User: The target is a bacterial DUF4253 domain-containing protein: MINLEVIKHYQTNGINCDVTTKDVINKLQDWDRRFGVTISDVEHDQVTVYFQTLPDNLQELAIEIYDFCPDVIDQGYGCMDDMLSMMSESSQEINEEIRALLEGVDMDNPDFGLQILANVLKIEQKVSLWWD

The starting minibinder is: DRFFAELFRLMAELYRAFPARERDSDEPDEFLEHALERLRELLERMRRRGRFKYFYQLFEQLLEAFREFIRERRRRR

Structure prediction before any mutation:
């Protein structure tokens, strides 16, 4: 059973996205039942979630994460096309770690950010959530 | 605040000043150095939050590329 006293202490929420502290607690309890989770880096507007197991369909989990915490894509992996364009215009090559995130990702697909998130979940078995 | 929105806006301002293909910017070197210092400050805030690991790496690489571009520009003037 996950200990969520730290979430209650910080009153972690995404009120700008209509995500209350209760919504955060309920989501983490649901993920703990389904996957086994631990958490870290808890503040008022952020939490990092570690998954002990992952589902076979990582795209579905990525969509679930996006629905719960839009900034993971909207201020995160959904901006990778702009970032790669800037790297290319500056004649900068990306390193092996970044290439691993992009494995199998179609950057012309509008859902590329979700594909990258699925790869991050596979590689790191965690996701950092935040709401601004 | 939306850190990425501000960071991308500042990067776009830098790219408009020094497009790789055109090289006809009139912006003074002091303005560009000031913009780079602001970018460094934003990247430091991003680093302290920890959740932008991959983007932080890419932005630092771009920052160094812009600094090298300014050094090259100064050598030619």
């Amino acid at each position: 059973m996950i200990n969520l006293e730290v979430i209650k202490h910080y009153q972690t929420n995404g009120i700008n996205c209509d995500v209350t502290t209760k919504d955060v607690i309920n989501k983490l309890q649901d993920w703990d039942r389904r996957f086994g989770v631990t958490i870290s880096d808890v503040e008022h507007d952020q939490v990092t979630v570690y998954f002990q197991t992952l589902p076979d369909n990582l795209q579905e989990l990525a969509i679930e994460i996006y629905d719960f915490c839009p900034d993971v894509i909207d201020q995160g992996y959904g901006c990778m096309d702009d970032m790669l364009s800037m790297m290319s215009e500056s004649s900068q090559e990306i390193n092996e770690e970044i290439r691993a995130l992009l494995e199998g990702v179609d950057m012309d697909n509008p859902d590329f950010g979700l594909q990258i998130l699925a790869n991050v979940l596979k590689i790191e078995q965690k996701v950092s959530l935040w709401w601004d | 605040d939306r850190f990425f929105a501000e960071l991308f806006r500042l990067m776009a301002e830098l790219y408009r000043a020094f497009p790789a293909r055109e090289r006809d910017s009139d912006e003074p070197d002091e303005f560009l150095e000031h913009a780079l210092e602001r970018l460094r400050e934003l990247l430091e805030r991003m680093r302290r939050r920890g959740r932008f690991k991959y983007f932080y790496q890419l932005f630092e690489q771009l920052l160094e590329a812009f600094r090298e571009f300014i050094r090259e520009r100064r050598r030619r003037r």

Reply: All structures and binding changes described here are predictions, not measurements.

User: The first mutant has proline in place of the binder's Gly50 and phenylalanine in place of Arg51. In this loop, Gly50 has no steady contact, while Arg51 meets the target's Trp130 and Asp132. Do the edits weaken predicted binding?

Reply: No, they greatly strengthen it, making this the current lead. Pro50 touches target Asp41, and Phe51 lies against Asp71, Val72, Gln75, Leu129 and Trp130. A stiffer loop and more buried surface may both contribute.

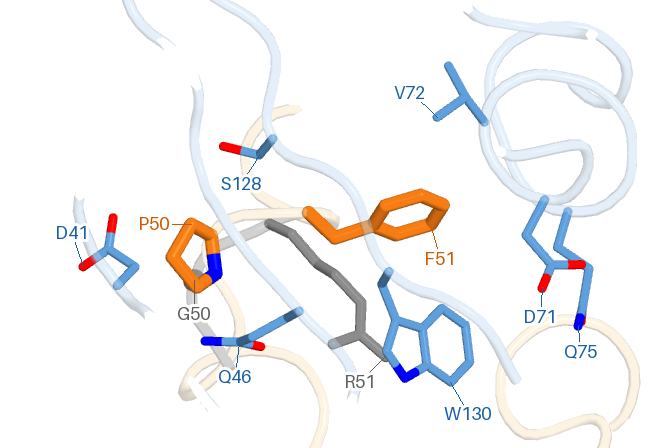
Pro50 and Phe51 near target Asp41, Val72 and Trp130, with old side chains gray, new ones orange and target residues blue. In every panel, a dashed line is a polar contact in that particular model; some don't hold up in repeat predictions, and the text doesn't count them.

User: How does phenylalanine in place of Arg49 look, with methionine in place of Phe55? Arg49 engages target Asp45, Gln46 and Trp130; Phe55, on helix 3, covers Gly76, Tyr77, Cys79, Met80 and Met83.

Reply: Poor; predicted binding deteriorates. Phe49 keeps only target Gln46, and Met55 only Cys79 and Met83. Losing arginine's salt bridge to Asp45 may matter, as may the thinner packing.

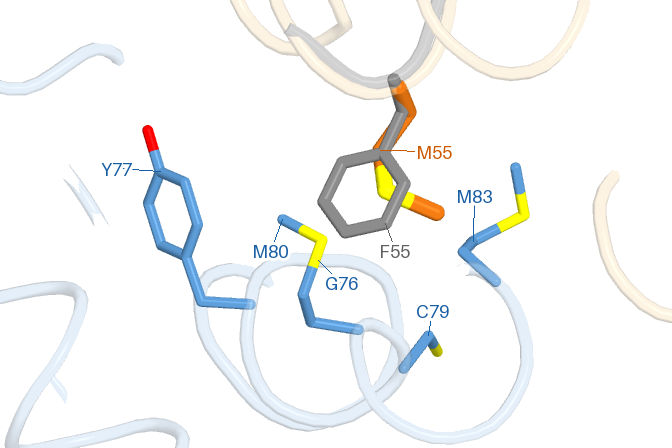
Methionine replacing Phe55 near target Tyr77, Met80 and Met83.

User: Does arginine in place of both Asp1 and Phe51 favour binding or disfavour it? Asp1 sits near the target's like-charged Asp132, and Phe51 fills the patch beside Trp130.

Reply: Strongly disfavours it, in the prediction. Arg1 only grazes the target, and Arg51 retains just Trp130. A charged side chain may suit that partly nonpolar patch poorly.

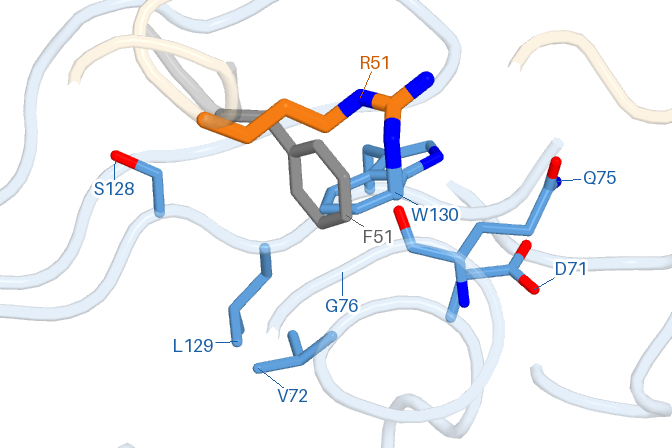
Arginine replacing Phe51 near target Val72, Leu129 and Trp130.

User: Is complex formation favoured or disfavoured by alanine in place of Gln61 and serine in place of Ala65? Both touch target Gln92; Gln61 also contacts Met87 and hydrogen-bonds to Gln92 and the Glu93 backbone.

Reply: Heavily disfavoured, as modelled. Ala61 hardly reaches the target and Ser65 makes no lasting contact, so this stretch of helix 3 probably loses its anchor.

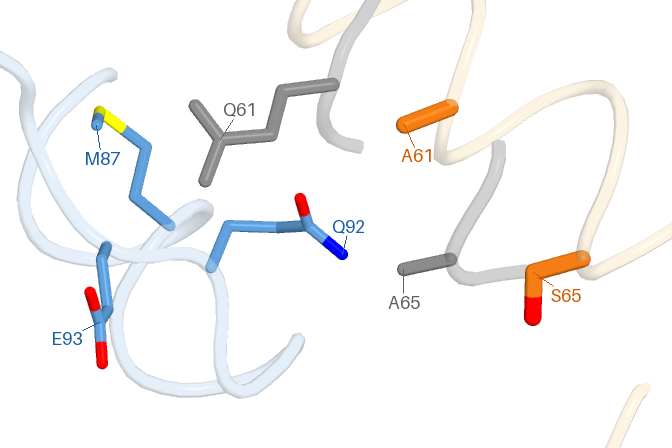
Ala61 and Ser65 near target Met87, Gln92 and Glu93.

User: How would binding shift with leucine in place of both Phe52, which rests on target Trp130, and Phe55, which covers the surface around Met80?

Reply: It is predicted to weaken. Leu52 still meets target Trp130, but Leu55 loses Tyr77 and Cys79. Leucine may fill these sites less well than a ring.

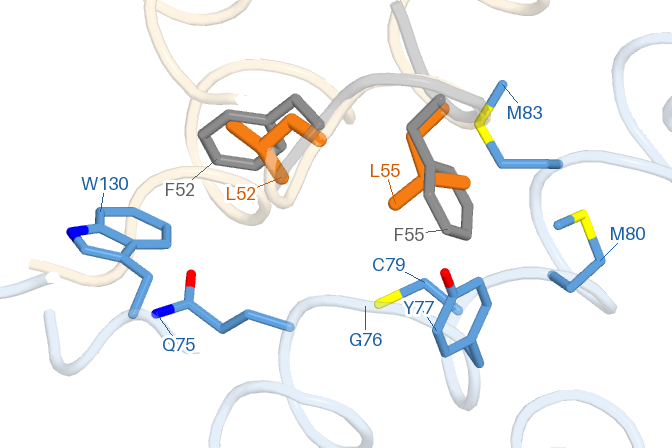
Leu52 and Leu55 near target Tyr77, Met83 and Trp130.

User: Does isoleucine in place of both Tyr15 and Leu58 weaken binding? Tyr15, on helix 1, has no steady contact in the current lead; Leu58 sits among target Met80, Met83, Met87 and Ile98.

Reply: No, predicted binding strengthens, and this becomes the current lead. Ile58 keeps the same partners, while Ile15 gains target Met86 and Glu89. That added packing could explain it, though neither edit is tested alone.

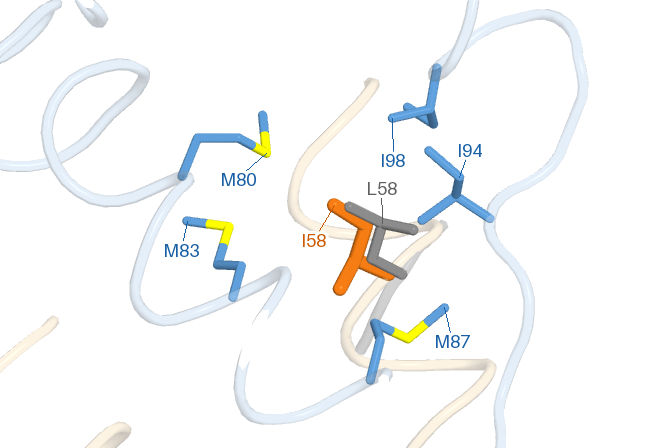
Isoleucine replacing Leu58 among target Met80, Met83, Met87 and Ile98.

User: How does lysine in place of Arg47 look, with tyrosine in place of Phe52? Arg47, on helix 2, has no regular target partner; Phe52 leans on Trp130.

Reply: Very poor; computed binding falls sharply. Lys47 stays unengaged, while Tyr52 trades target Trp130 for a hydrogen bond to the Gln75 backbone. Binder Pro50 and Phe51 also lose contacts, suggesting that accommodating the hydroxyl disturbs the loop.

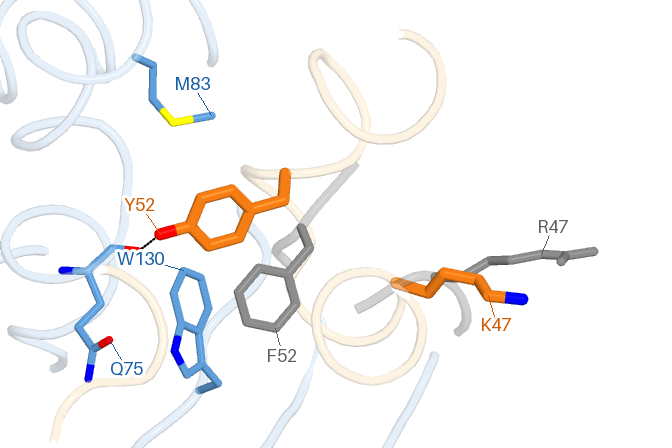
Tyr52 and Lys47, with target Gln75, Met83 and Trp130.

User: Does methionine in place of Phe4, with isoleucine in place of Lys53, favour binding or disfavour it? Phe4 touches target Gln75, Cys79 and Met83; Lys53 forms salt bridges with Glu97 and Glu124.

Reply: Neither, the prediction suggests. Met4 keeps only target Gln75, including a backbone hydrogen bond, and Ile53 loses both bridges. These may be worth little when exposed to water.

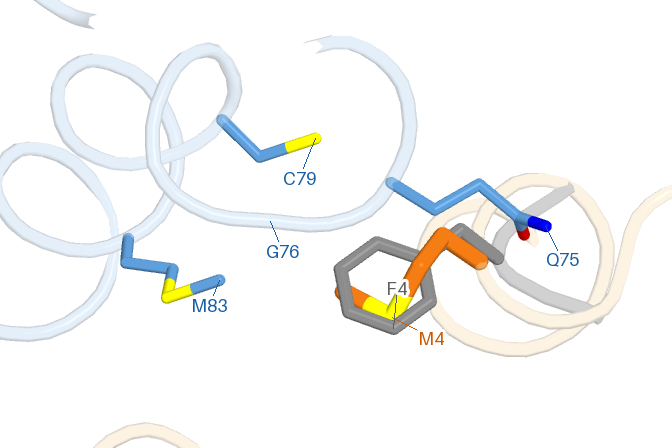
Methionine replacing Phe4 near target Gln75, Cys79 and Met83.

User: Is complex formation favoured or disfavoured by arginine in place of Phe18, which touches target Ser90, and glutamine in place of Phe51, beside Val72 and Trp130?

Reply: Neither; predicted formation is about unchanged. Gln51 meets target Ser128 and Trp130, and Arg18 hydrogen-bonds to the Glu89 backbone. Position 51 may tolerate an uncharged polar residue, or Arg18 may offset a loss.

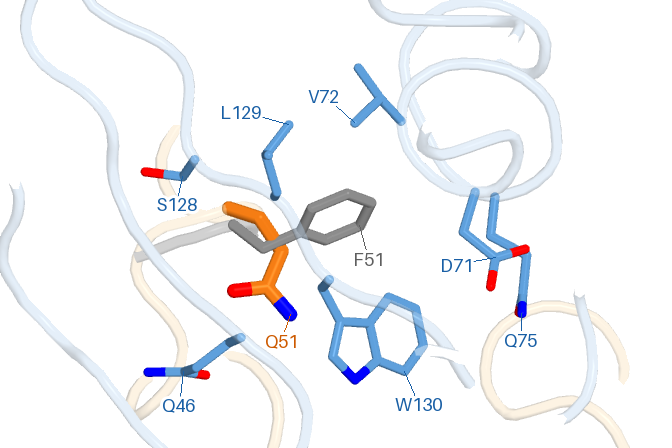
Glutamine replacing Phe51 near target Ser128 and Trp130.

User: How would binding shift with lysine in place of Ile15 and tryptophan in place of Ile58? Ile15 touches target Met86 and Glu89; Ile58 occupies the methionine cluster.

Reply: It would likely weaken greatly. Lys15 pairs with target Glu89, but the binder shifts, and Trp58 leaves Met80, Met83 and Ile98 for Met86, Ser90 and Gln92, keeping Met87. Tryptophan is probably too bulky for the original site.

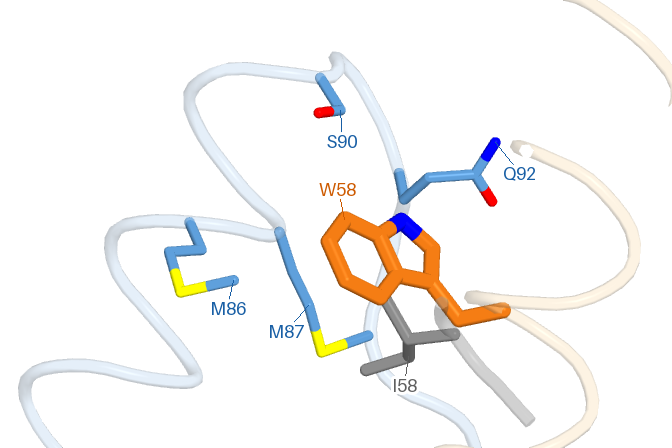
Tryptophan replacing Ile58 near target Met86, Met87, Ser90 and Gln92, with the old binder overlaid on the new pose.

User: Does asparagine in place of Lys53, with methionine in place of Ile58, weaken binding? These hold the target's two glutamates and its methionine cluster, respectively.

Reply: Yes, severely, as modelled. The binder moves, Asn53 has no stable partner, and Met58 reaches only target Met87 and Gln92. Since the bridges seemed dispensable earlier, I suspect position 58 prefers a compact, branched shape.

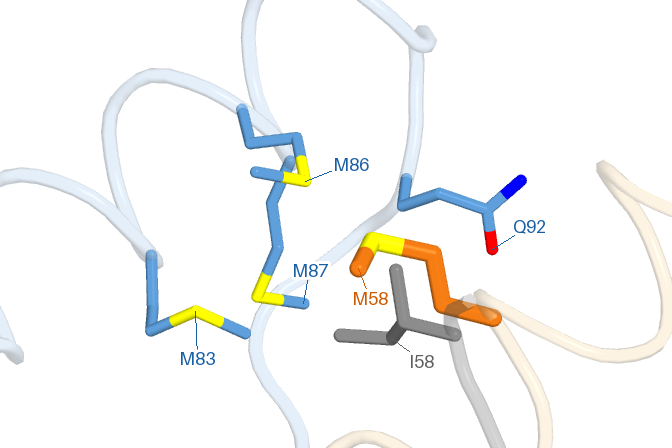
Methionine replacing Ile58 near target Met87 and Gln92, with the old binder overlaid on the new pose.

User: How does phenylalanine in place of Ala5 look, with methionine in place of Phe8? Ala5 makes no steady contact; Phe8 meets target Cys79, Asp82, Met83 and Met86.

Reply: Promising: predicted binding improves, giving a new current lead. Phe5 reaches target Gln75, Met8 keeps all but Cys79, and binder Arg16 gains a salt bridge to target Glu89. Helix 1 may be settling into a better fit.

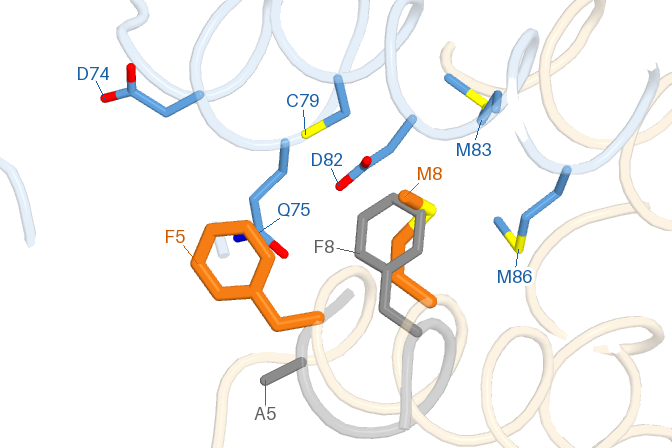
Phe5 and Met8 near target Gln75, Asp82, Met83 and Met86.

User: Does serine in place of Asp1, with asparagine in place of Phe66, favour binding or disfavour it? Neither old residue consistently touches the target.

Reply: Strongly disfavours it, by prediction. Ser1 merely brushes target Asp132 and Asn66 stays clear, yet the binder shifts. Their contacts don't explain this; Phe66 may support the binder's own fold.

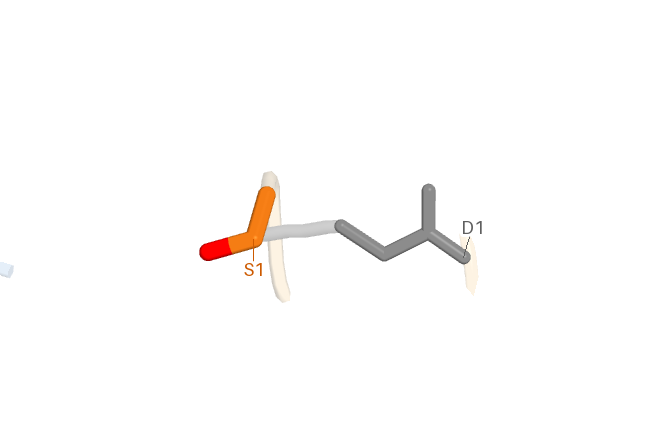
Serine replacing Asp1, with no target residue close enough to draw.

User: Is complex formation favoured or disfavoured by valine in place of Glu64 and glutamine in place of Phe69, both on helix 3 without steady target contacts?

Reply: Neither; modelled formation is essentially unaffected. The replacements also stay off the target, presumably why they matter little.

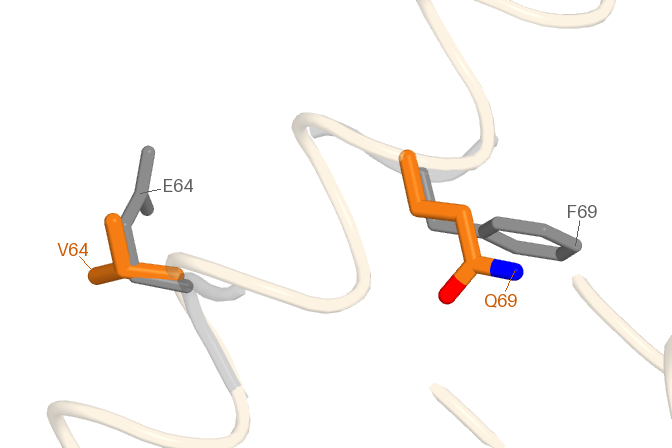
Val64 and Gln69, with no target residue close enough to draw.

User: How would binding shift with leucine in place of Met11 and lysine in place of Ala12? Met11 rests on target Met86, which Ala12 just grazes.

Reply: It is expected to weaken. Both new residues touch target Met86, and Lys12 adds a salt bridge to Asp82, so the contacts leave the decline unexplained.

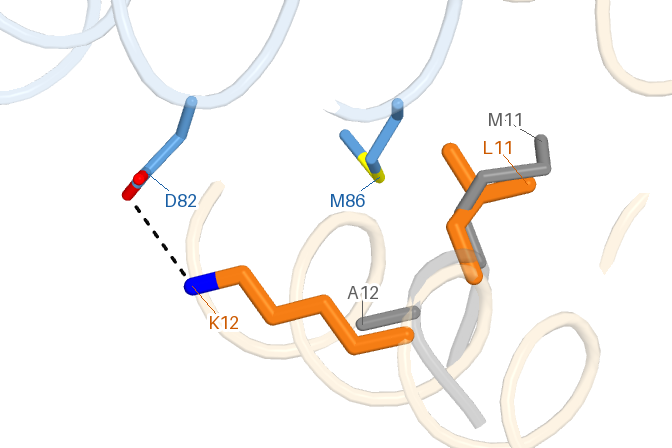
Leu11 and Lys12 beside target Asp82 and Met86.

User: Does lysine in place of Ala12 weaken binding when paired with glutamate in place of Arg77, an end residue with no target partner?

Reply: No, predicted binding looks unaffected. Glu77 stays free, and Lys12 again pairs with target Asp82, apparently for no gain. This points to Leu11 as the previous mutant's problem.

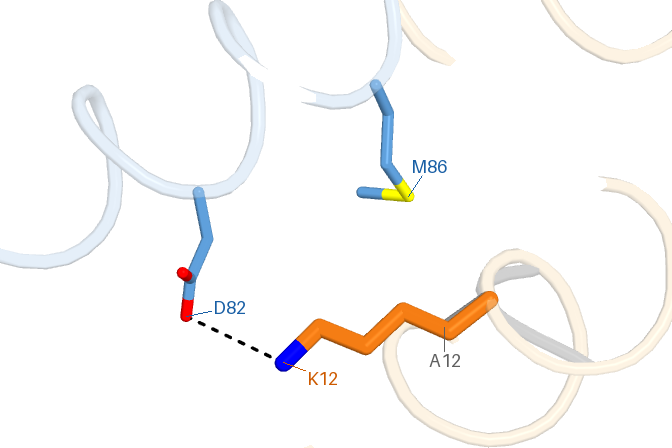
Lysine replacing Ala12 beside target Asp82 and Met86.

User: How does lysine in place of Ala12, near target Met86, look with asparagine in place of the non-contacting Phe66?

Reply: Very poor; predicted binding drops steeply. The binder shifts, and Lys12 scarcely reaches target Asp82. Both mutants containing Asn66 behave this way, supporting a structural role for Phe66.

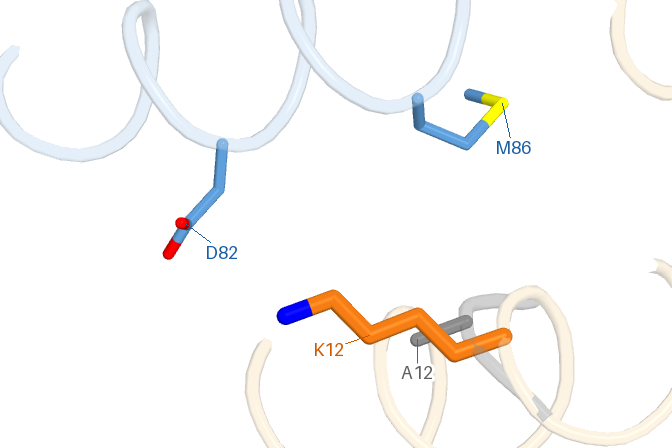
Lysine replacing Ala12, with target Asp82 and Met86.

User: Does leucine in place of Phe4, with methionine in place of Phe55, favour binding or disfavour it? Phe4 meets target Gln75, Cys79 and Met83; Phe55 meets Gly76, Tyr77, Met80 and Met83.

Reply: Neither, going by the prediction. Leu4 loses only target Met83, and Met55 only Met80. Methionine seems tolerable here, hinting that replacing Arg49 caused the earlier decline, though the surrounding sequence differs.

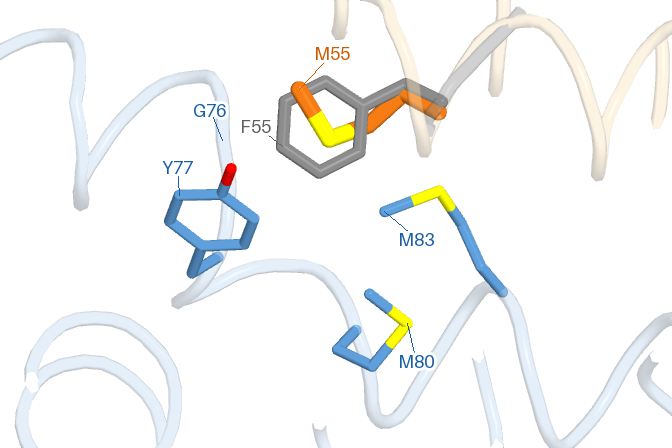
Methionine replacing Phe55 near target Gly76, Tyr77, Met80 and Met83.

User: Which design is best overall?

Reply: The current lead, carrying Phe5, Met8, Ile15, Pro50, Phe51 and Ile58, is predicted to bind far better than the start: DRFFFELMRLMAELIRAFPARERDSDEPDEFLEHALERLRELLERMRRRPFFKYFYQIFEQLLEAFREFIRERRRRR

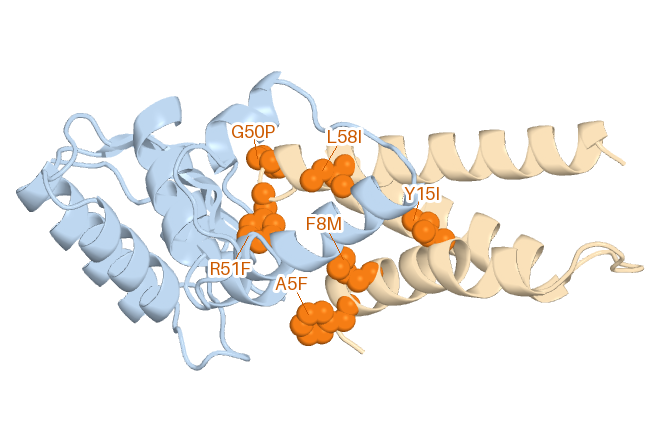
The final complex, with the target pale blue, the binder pale orange and changed side chains as orange spheres.

User: What does this target want from a binder?

Reply: The predictions favour nonpolar coverage of the target's Met80, Met83, Met86 and Met87, using binder Met8, Met11, Ile15, Leu62, phenylalanine or methionine at 55, and a branched residue at 58. Near target Trp130, they favour binder Pro50, an uncharged residue such as phenylalanine at 51, and Phe52. Binder Phe5 and the backbone at 4 engage target Gln75. The polar contacts that seem worth keeping run from binder Arg49 to target Asp45 and Gln46, and from binder Gln61 to target Gln92 and Glu93; salt bridges from binder positions 12 and 53 appear optional.

Since the edits come in pairs, individual blame is inferred, but the predictions argue against leucine at 11, arginine at 51, tyrosine or leucine at 52, tryptophan or methionine at 58, shortening Gln61, and asparagine at 66.